# Exploring a nanobody's interface with a lipid-transfer protein

Our target is a non-specific lipid-transfer protein from Lamiales.

Target sequence: MMFCLVITAPPPHAEAAITCARVLSGLSPCLVYLQRGGPVPPSCCDGVRSLNNDAPTTPDVQAACRCIKSLVPSAGANPTFVNSLAGICHVNIPYKYSPSLDCSK

Starting nanobody, numbered sequentially along the chain: QVQLVESGGGLVQSGDSLRLSCTASGRISSAILAGWYRQAPGKRRELVADIMRGVGEDYADSVKGRFTISRDNTKDTVYLQMNSLKPEDTAVYYCNAILAGTLGEYWGKGTQVTVSS

This is the structural model for those sequences.
């Protein structure tokens, strides 16, 4: 019952709109906190909120997840600080990072 | 500091191939993300392709199947192989890199690619 919707399917949801460049740019203000802990700058929380708003669909979240999974070890980010960030910035993010996280969910 | 230098641009005919190179003066191997953007006259700069450590390659829909991005960390170089070129591919192509430790973003000065019909 979806043949008409398939013909006119919205292009943004056929592939993720979020890119790793966008993820890295949005989280750049958070870098010191993610590495060492301490105070979270307002620009970091603005970036987290903006990125969350730009990833409204499941494919967007999955794409962002894959980028974050590479970012954590590459940038020397602490997983504990990664997981604390959503609460500190008061952003509802429905999953937690771990090195074994399956981004297909 | 990292400087990115593009090479390999030029004038070619429709259907031709061209390979762009982006060589870093620092270690590109420390980049978490490296890639290519392009800007045609009167248009916004758009992502062509990038490659991220641990994630892999991503391509704009308009170039999938024709362009291939790769990196050679031993030469601190990122390549863009452009096959089956079309006049619509005419643009200035910019190399971009984001470093892992700092998330610092760097851009090259751009190289012109012109595809005549």
């Amino acid at each position: 019952m979806m043949f008409c919707l398939v013909i006119t399917a919205p292009p943004p949801h056929a592939e993720a709109a979020i890119t790793c460049a966008r993820v890295l740019s949005g989280l750049s203000p958070c870098l010191v906190y993610l590495q060492r802990g301490g105070p979270v700058p307002p620009s970091c929380c603005d970036g987290v909120r903006s990125l969350n708003n730009d990833a409204p669909t499941t494919p967007d979240v999955q794409a962002a997840c894959r980028c974050i999974k590479s970012l954590v070890p590459s940038a020397g980010a602490n997983p504990t600080f990664v997981n604390s960030l959503a609460g500190i910035c008061h952003v509802n993010i429905p999953y937690k990072y771990s090195p074994s996280l399956d981004c297909s969910k | 500091q990292v400087q990115l230098v593009e090479s390999g641009g030029g004038l070619v005919q429709s259907g031709d191939s061209l390979r762009l190179s982006c060589t870093a003066s620092g270690r590109i191997s420390s980049a978490i993300l490296a890639g290519w953007y392009r800007q045609a006259p009167g248009k916004r700069r758009e992502l062509v392709a990038d490659i991220m450590r641990g994630v892999g390659e991503d391509y704009a829909d308009s170039v999938k199947g024709r362009f291939t991005i790769s990196r050679d960390n031993t030469k601190d170089t990122v390549y863009l192989q452009m096959n089956s070129l079309k006049p619509e591919d005419t643009a200035v192509y910019y190399c971009n890199a984001i470093l892992a430790g700092t998330l610092g973003e760097y851009w090259g000065k751009g190289t012109q690619v012109t595809v005549s019909s």

Every structure and outcome I describe is a computational prediction, judged at the binding interface rather than measured.

## 1. L33V and L103F

It seems that L33V with L103F, placed in the starting design, is very unfavorable to predicted binding. Originally, binder Leu33 rests against target Cys20, Ala21 and Leu24, while binder Leu103 meets target Ser28, Leu31 and Leu71. With one shortened and the other enlarged, the nanobody cannot be placed reliably. Either mutation could spoil the fit, so we keep both leucines.

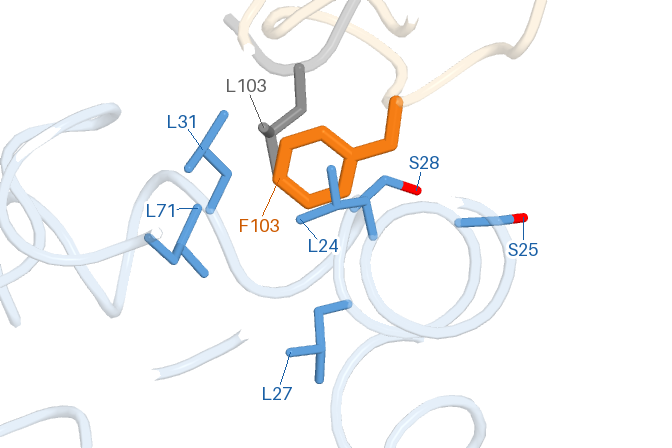
L103F beside target Ser28, Leu31 and Leu71, with the old side chain gray, the new one orange and target residues blue. Each close-up shows one of several predicted models, with close polar atoms joined by dashes; the text goes by what most predictions agree on, which may be fewer bonds.

## 2. M52L and I98F

The likely effect of M52L with I98F is that modelled binding gets stronger. Binder Met52 touches target Cys20, Leu24 and Cys67, whereas leucine meets Cys20, Arg66 and Ser70. Binder Phe98 extends its position's reach from target Leu24 to Ala21 and Ser25 as well.

The whole pose shifts. Target Arg66 gains a salt bridge with binder Asp50 and a hydrogen bond to binder Gly56's backbone, although binder Val55, Ala100 and Gly101 lose contacts. We cannot yet divide the credit, but the pair becomes the current lead.

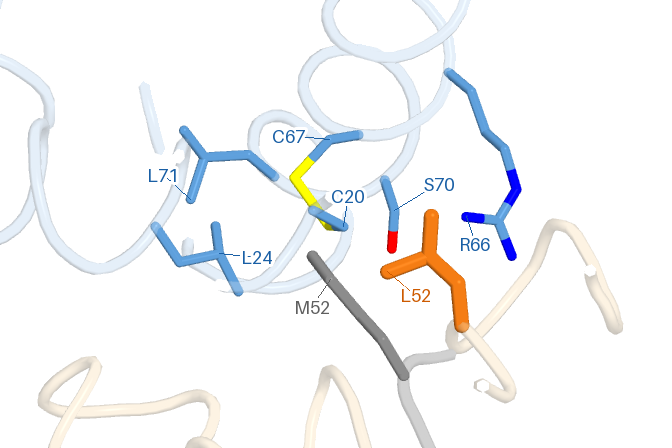
M52L among target Cys20, Leu24, Arg66, Cys67 and Ser70.

## 3. L52F and G56K

The variant with L52F and G56K is predicted to bind far less tightly than the current lead. Binder Leu52 and Gly56 both engage target Arg66, and after their replacement no dependable pose emerges. Perhaps the ring crowds the site, or lysine brings positive charge too near that arginine.

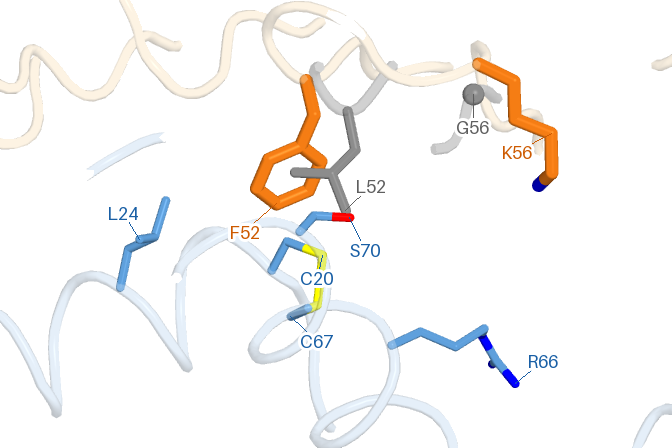
L52F and G56K near target Cys20, Arg66 and Ser70.

## 4. N96R and F98L

On to N96R with F98L: computed binding goes down sharply. In the lead, binder Asn96 grazes target Ala21, and binder Phe98 covers target Ala21, Leu24 and Ser25. The variant has no convincing placement. A long, charged arginine may suit this largely nonpolar patch poorly, but I cannot separate its effect from the leucine's.

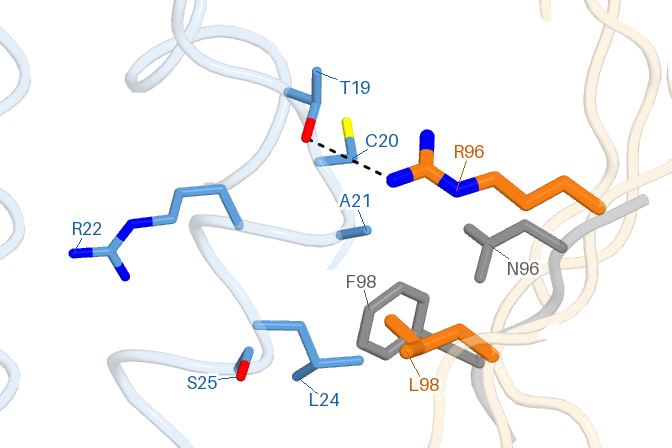
N96R and F98L beside target Ala21, Leu24 and Ser25.

## 5. L33F and G56N

Here's my read on L33F with G56N: probably a large loss in predicted affinity. The lead sets binder Leu33 against target Cys20, Ala21 and Leu24, and bonds binder Gly56's backbone to target Arg66. Now the entire pose is uncertain. Phenylalanine may be too bulky, or the loop may need glycine's backbone freedom.

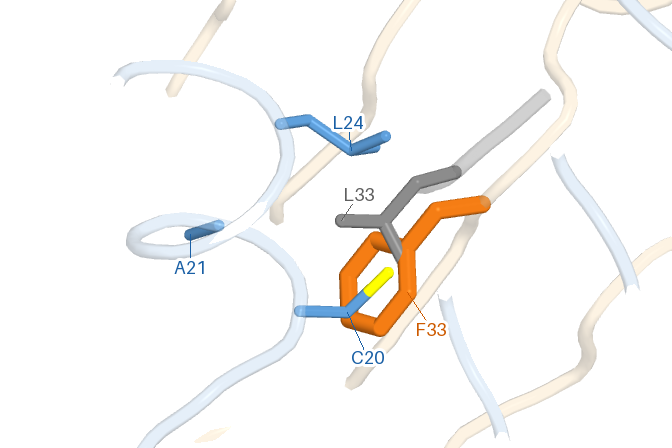
L33F beside target Cys20, Ala21 and Leu24.

## 6. L52I and R53I

It seems that L52I with R53I, placed in the current lead, is unfavorable to predicted binding. Binder Ile52 keeps target Cys20 but gives up Arg66 and Ser70. Where binder Arg53 leans on target Ser74, isoleucine only brushes Ser70 and Ser74. Target Arg66 also loses its salt bridge and backbone hydrogen bond with the binder, which plausibly contributes to the decline.

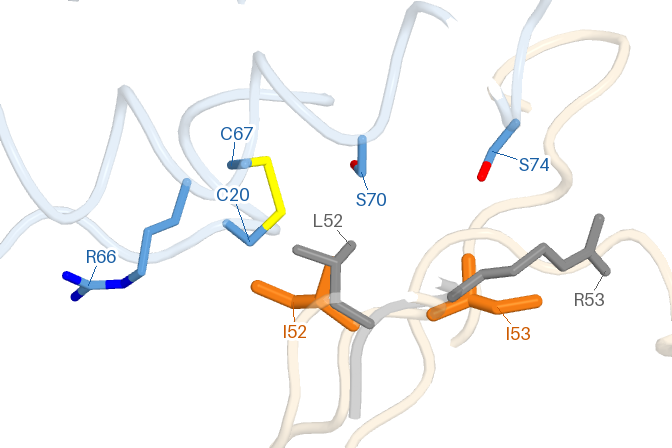
L52I and R53I near target Cys20, Arg66, Ser70 and Ser74.

## 7. F98I

The expected effect of F98I is that binding gets stronger. The restored binder Ile98 releases target Ser25 but holds Ala21 and Leu24. Hydrogen bonds appear between binder Tyr37 and target Thr19, and between binder Thr102's backbone and target Ser28. Meanwhile, binder Ile32 trades target Leu71 for Leu24, and binder Leu52 leaves target Cys20. Removing the ring may let neighboring residues settle better.

This becomes the current lead. It differs from the start only by M52L, so we can now credit that mutation with a benefit of its own.

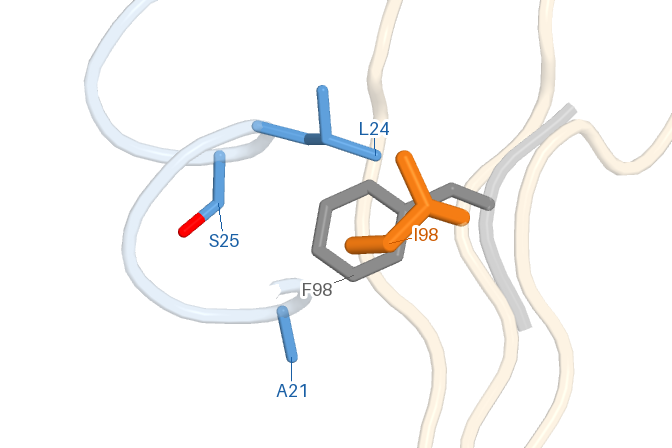
F98I beside target Ala21, Leu24 and Ser25.

## 8. L33M

The L33M variant is predicted to bind less tightly than the current lead. Binder Met33 retains target Cys20 and Ala21 but loses Leu24. Binder Ile32 and Leu52 regain target Leu71 and Cys20, respectively, without making up the difference. Methionine is also hydrophobic, so I suspect leucine's particular branched shape matters.

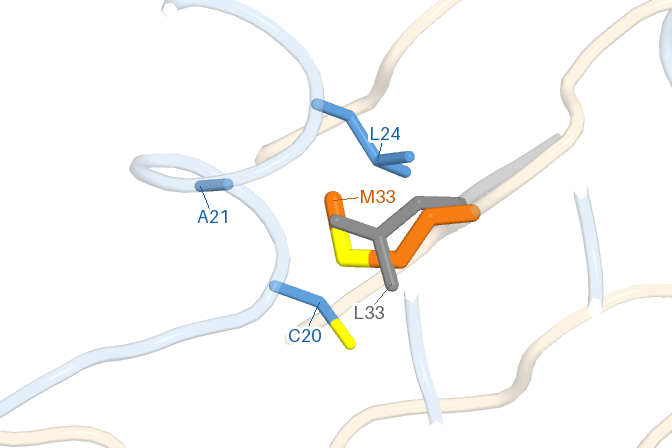
L33M next to target Cys20, Ala21 and Leu24.

## 9. L52V

Now L52V: modelled binding goes down. Binder Leu52 spans target Arg66 and Ser70, while valine sits against Cys20 and Arg66. Isoleucine also loses target Ser70 in variant 6, suggesting that side chains branching close to the backbone reach across this helix less well.

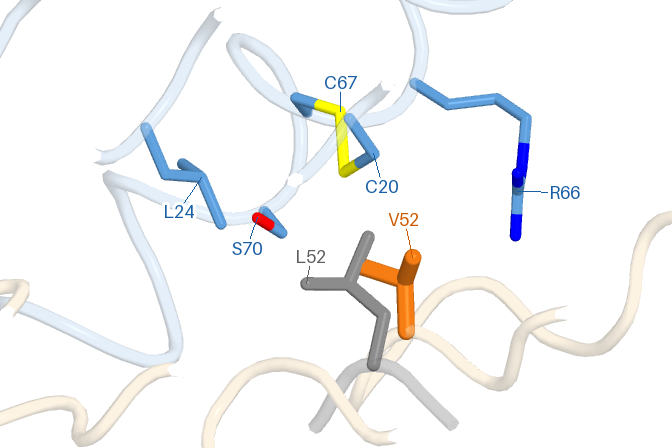
L52V among target Cys20, Arg66 and Ser70.

## 10. R53K

My read on R53K: probably no real difference in predicted affinity. Binder Lys53, like arginine, lies against target Ser74 and hydrogen-bonds to it through the binder backbone. Arginine's additional bond to that serine's backbone disappears, apparently at little cost. The lead keeps Arg53.

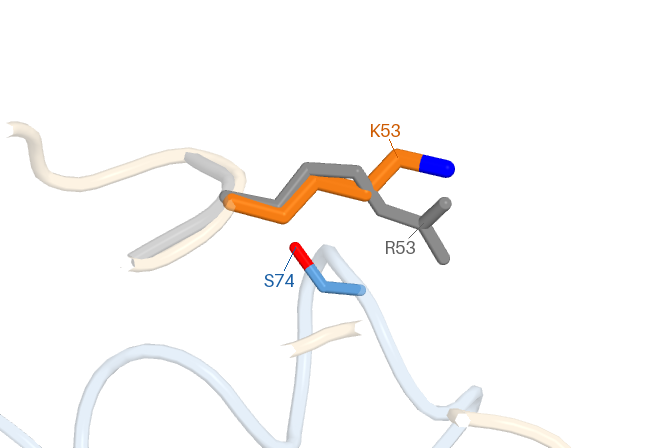
R53K beside target Ser74.

## 11. T102F

It seems that T102F, placed in the current lead, is very unfavorable to computed binding. Both binder Thr102 and its replacement make a backbone hydrogen bond to target Ser28. We have swapped a small polar side chain for a large aromatic one, but the contacts do not explain the drop.

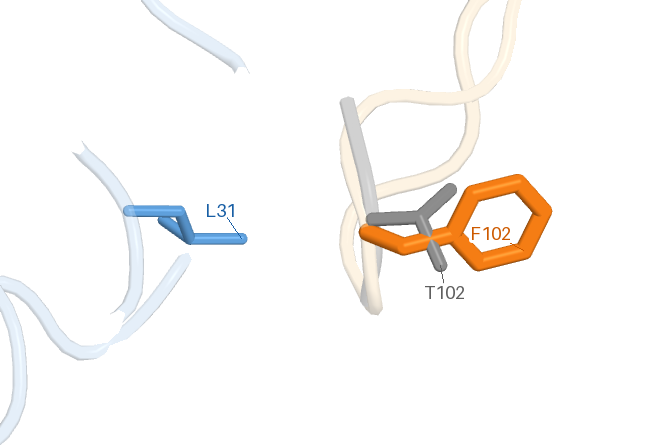
T102F near target Leu31.

## 12. L103S

The likely effect of L103S is that predicted binding gets much weaker. Binder Leu103 nestles among target Leu24, Leu27, Ser28, Leu31 and Leu71, and with serine there is no trustworthy pose. A small hydroxyl-bearing side chain presumably cannot fill this leucine-rich site. Because this mutation stands alone, it points to Leu103 as an anchor.

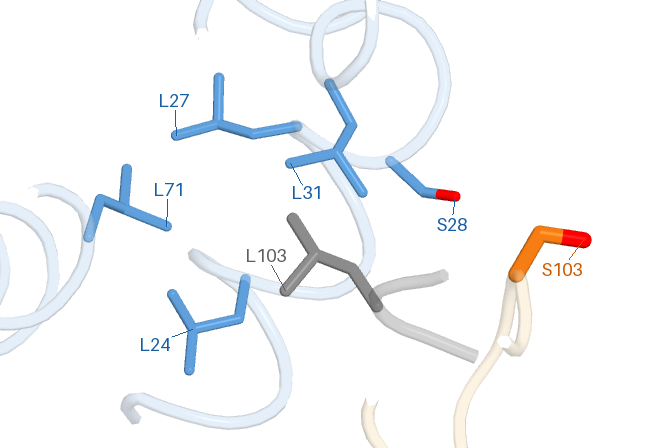
L103S laid onto the earlier design's pose, among target Leu24, Leu27, Leu31 and Leu71.

## 13. N96D and E105D

The variant with N96D and E105D is expected to bind less tightly than the current lead. Before and after, binder position 96 skims target Ala21, and binder position 105 skims target Ala21 and Ser25. One mutation adds negative charge and the other shortens an acidic side chain, but these light contacts leave the loss unexplained.

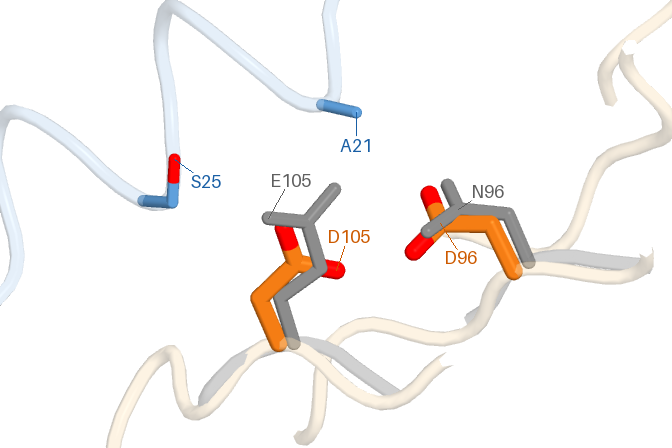
N96D and E105D near target Ala21 and Ser25.

## 14. L52Q and R53H

Take L52Q with R53H: predicted binding goes down steeply. Binder Gln52 exchanges leucine's packing against target Arg66 and Ser70 for Cys20 and Cys67, and hydrogen-bonds to target Ser70 and the Cys67 backbone. Binder His53 loses arginine's hydrogen bonds to target Ser74 and makes only glancing contact.

The binder also loses Asp50's salt bridge and Val55's contacts with target Arg66 and Ser70. New hydrogen bonds apparently do not repay this wider disruption.

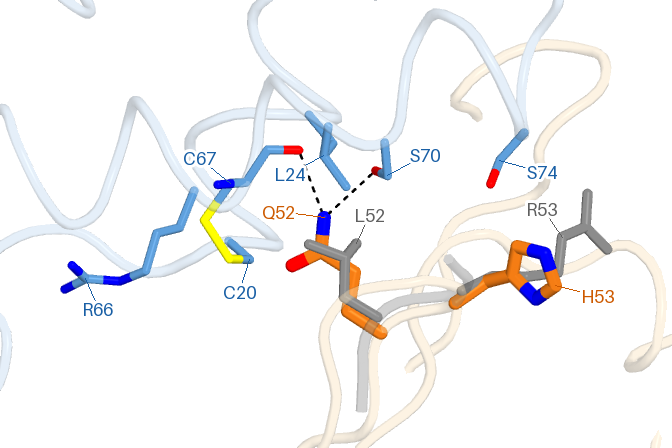
L52Q and R53H among target Cys20, Arg66, Cys67, Ser70 and Ser74.

## 15. A31F and G101S

Here's my read on A31F with G101S: probably a gain in predicted affinity. Binder position 31 has no persistent target contact with either side chain, and binder position 101 only grazes target Leu31 before and after. The contacts offer no explanation, though an effect on loop shape is conceivable. Both mutations enter the current lead, with neither individually credited.

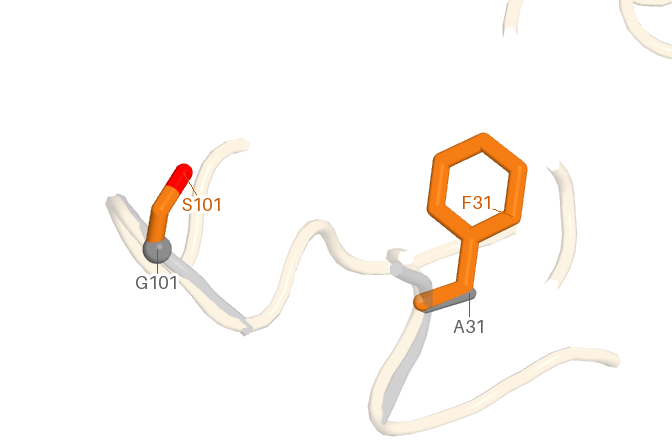
A31F and G101S, with no target residue close enough to be drawn.

## 16. D50P and Y59F

It seems that D50P with Y59F is very unfavorable to modelled binding. In the lead, binder Asp50 pairs with target Arg66, while binder Tyr59 makes no lasting contact. The variant cannot be positioned with confidence. Proline removes the charge and may distort the backbone, although losing tyrosine's hydroxyl could also matter. We keep neither mutation.

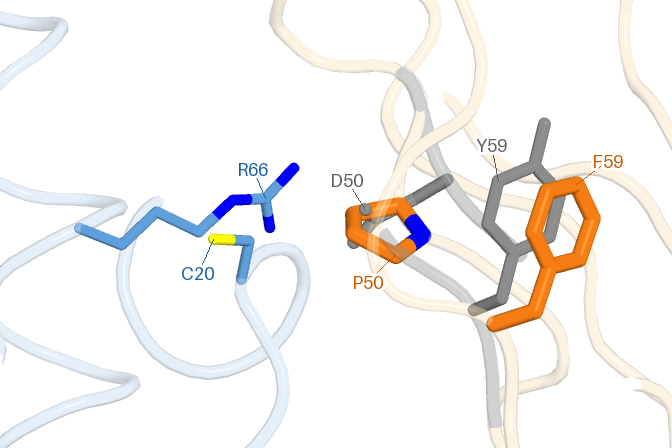
D50P and Y59F laid onto the earlier design's pose, with target Cys20 and Arg66.

## What this target wants from a binder

Our best design is variant 15, carrying A31F, M52L and G101S. Its predicted binding is far better than the start's, and its interface is modelled with moderate confidence.

Final sequence: QVQLVESGGGLVQSGDSLRLSCTASGRISSFILAGWYRQAPGKRRELVADILRGVGEDYADSVKGRFTISRDNTKDTVYLQMNSLKPEDTAVYYCNAILASTLGEYWGKGTQVTVSS

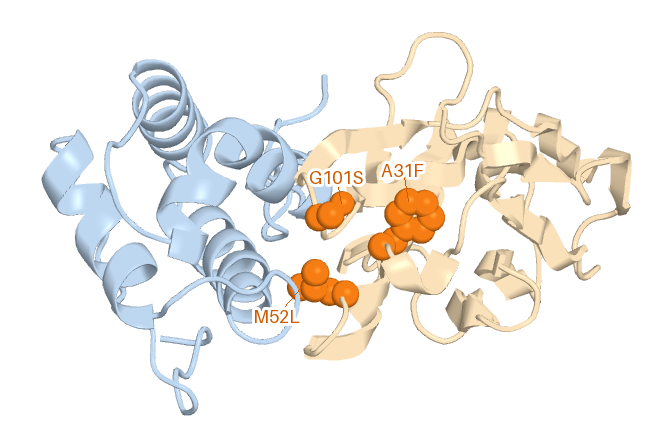
The final complex, with the target pale blue, the binder pale orange and side chains that differ from the start as orange spheres.

The predictions favor medium-sized aliphatic side chains around target Leu24. Binder Leu103 fills the leucine-rich site, binder Leu33 and Ile98 cover target Ala21 and Leu24, and binder Ile32 bridges toward target Ser70 and Ser74.

Around target Arg66, they favor leucine at binder position 52, alongside the binder's acidic Asp50 and flexible Gly56. At binder position 53, arginine and lysine serve about equally against target Ser74. Hydrogen bonds from binder Tyr37 and the Thr102 backbone add polar contacts, and the binder's Phe31 and Ser101 are favored as a pair, for unclear reasons.

Individually, the predictions disfavor methionine at binder position 33, valine at 52, phenylalanine at 98 or 102, and serine at 103. The paired mutations add a more tentative lesson: avoid disturbing the network around target Arg66, even for new hydrogen bonds.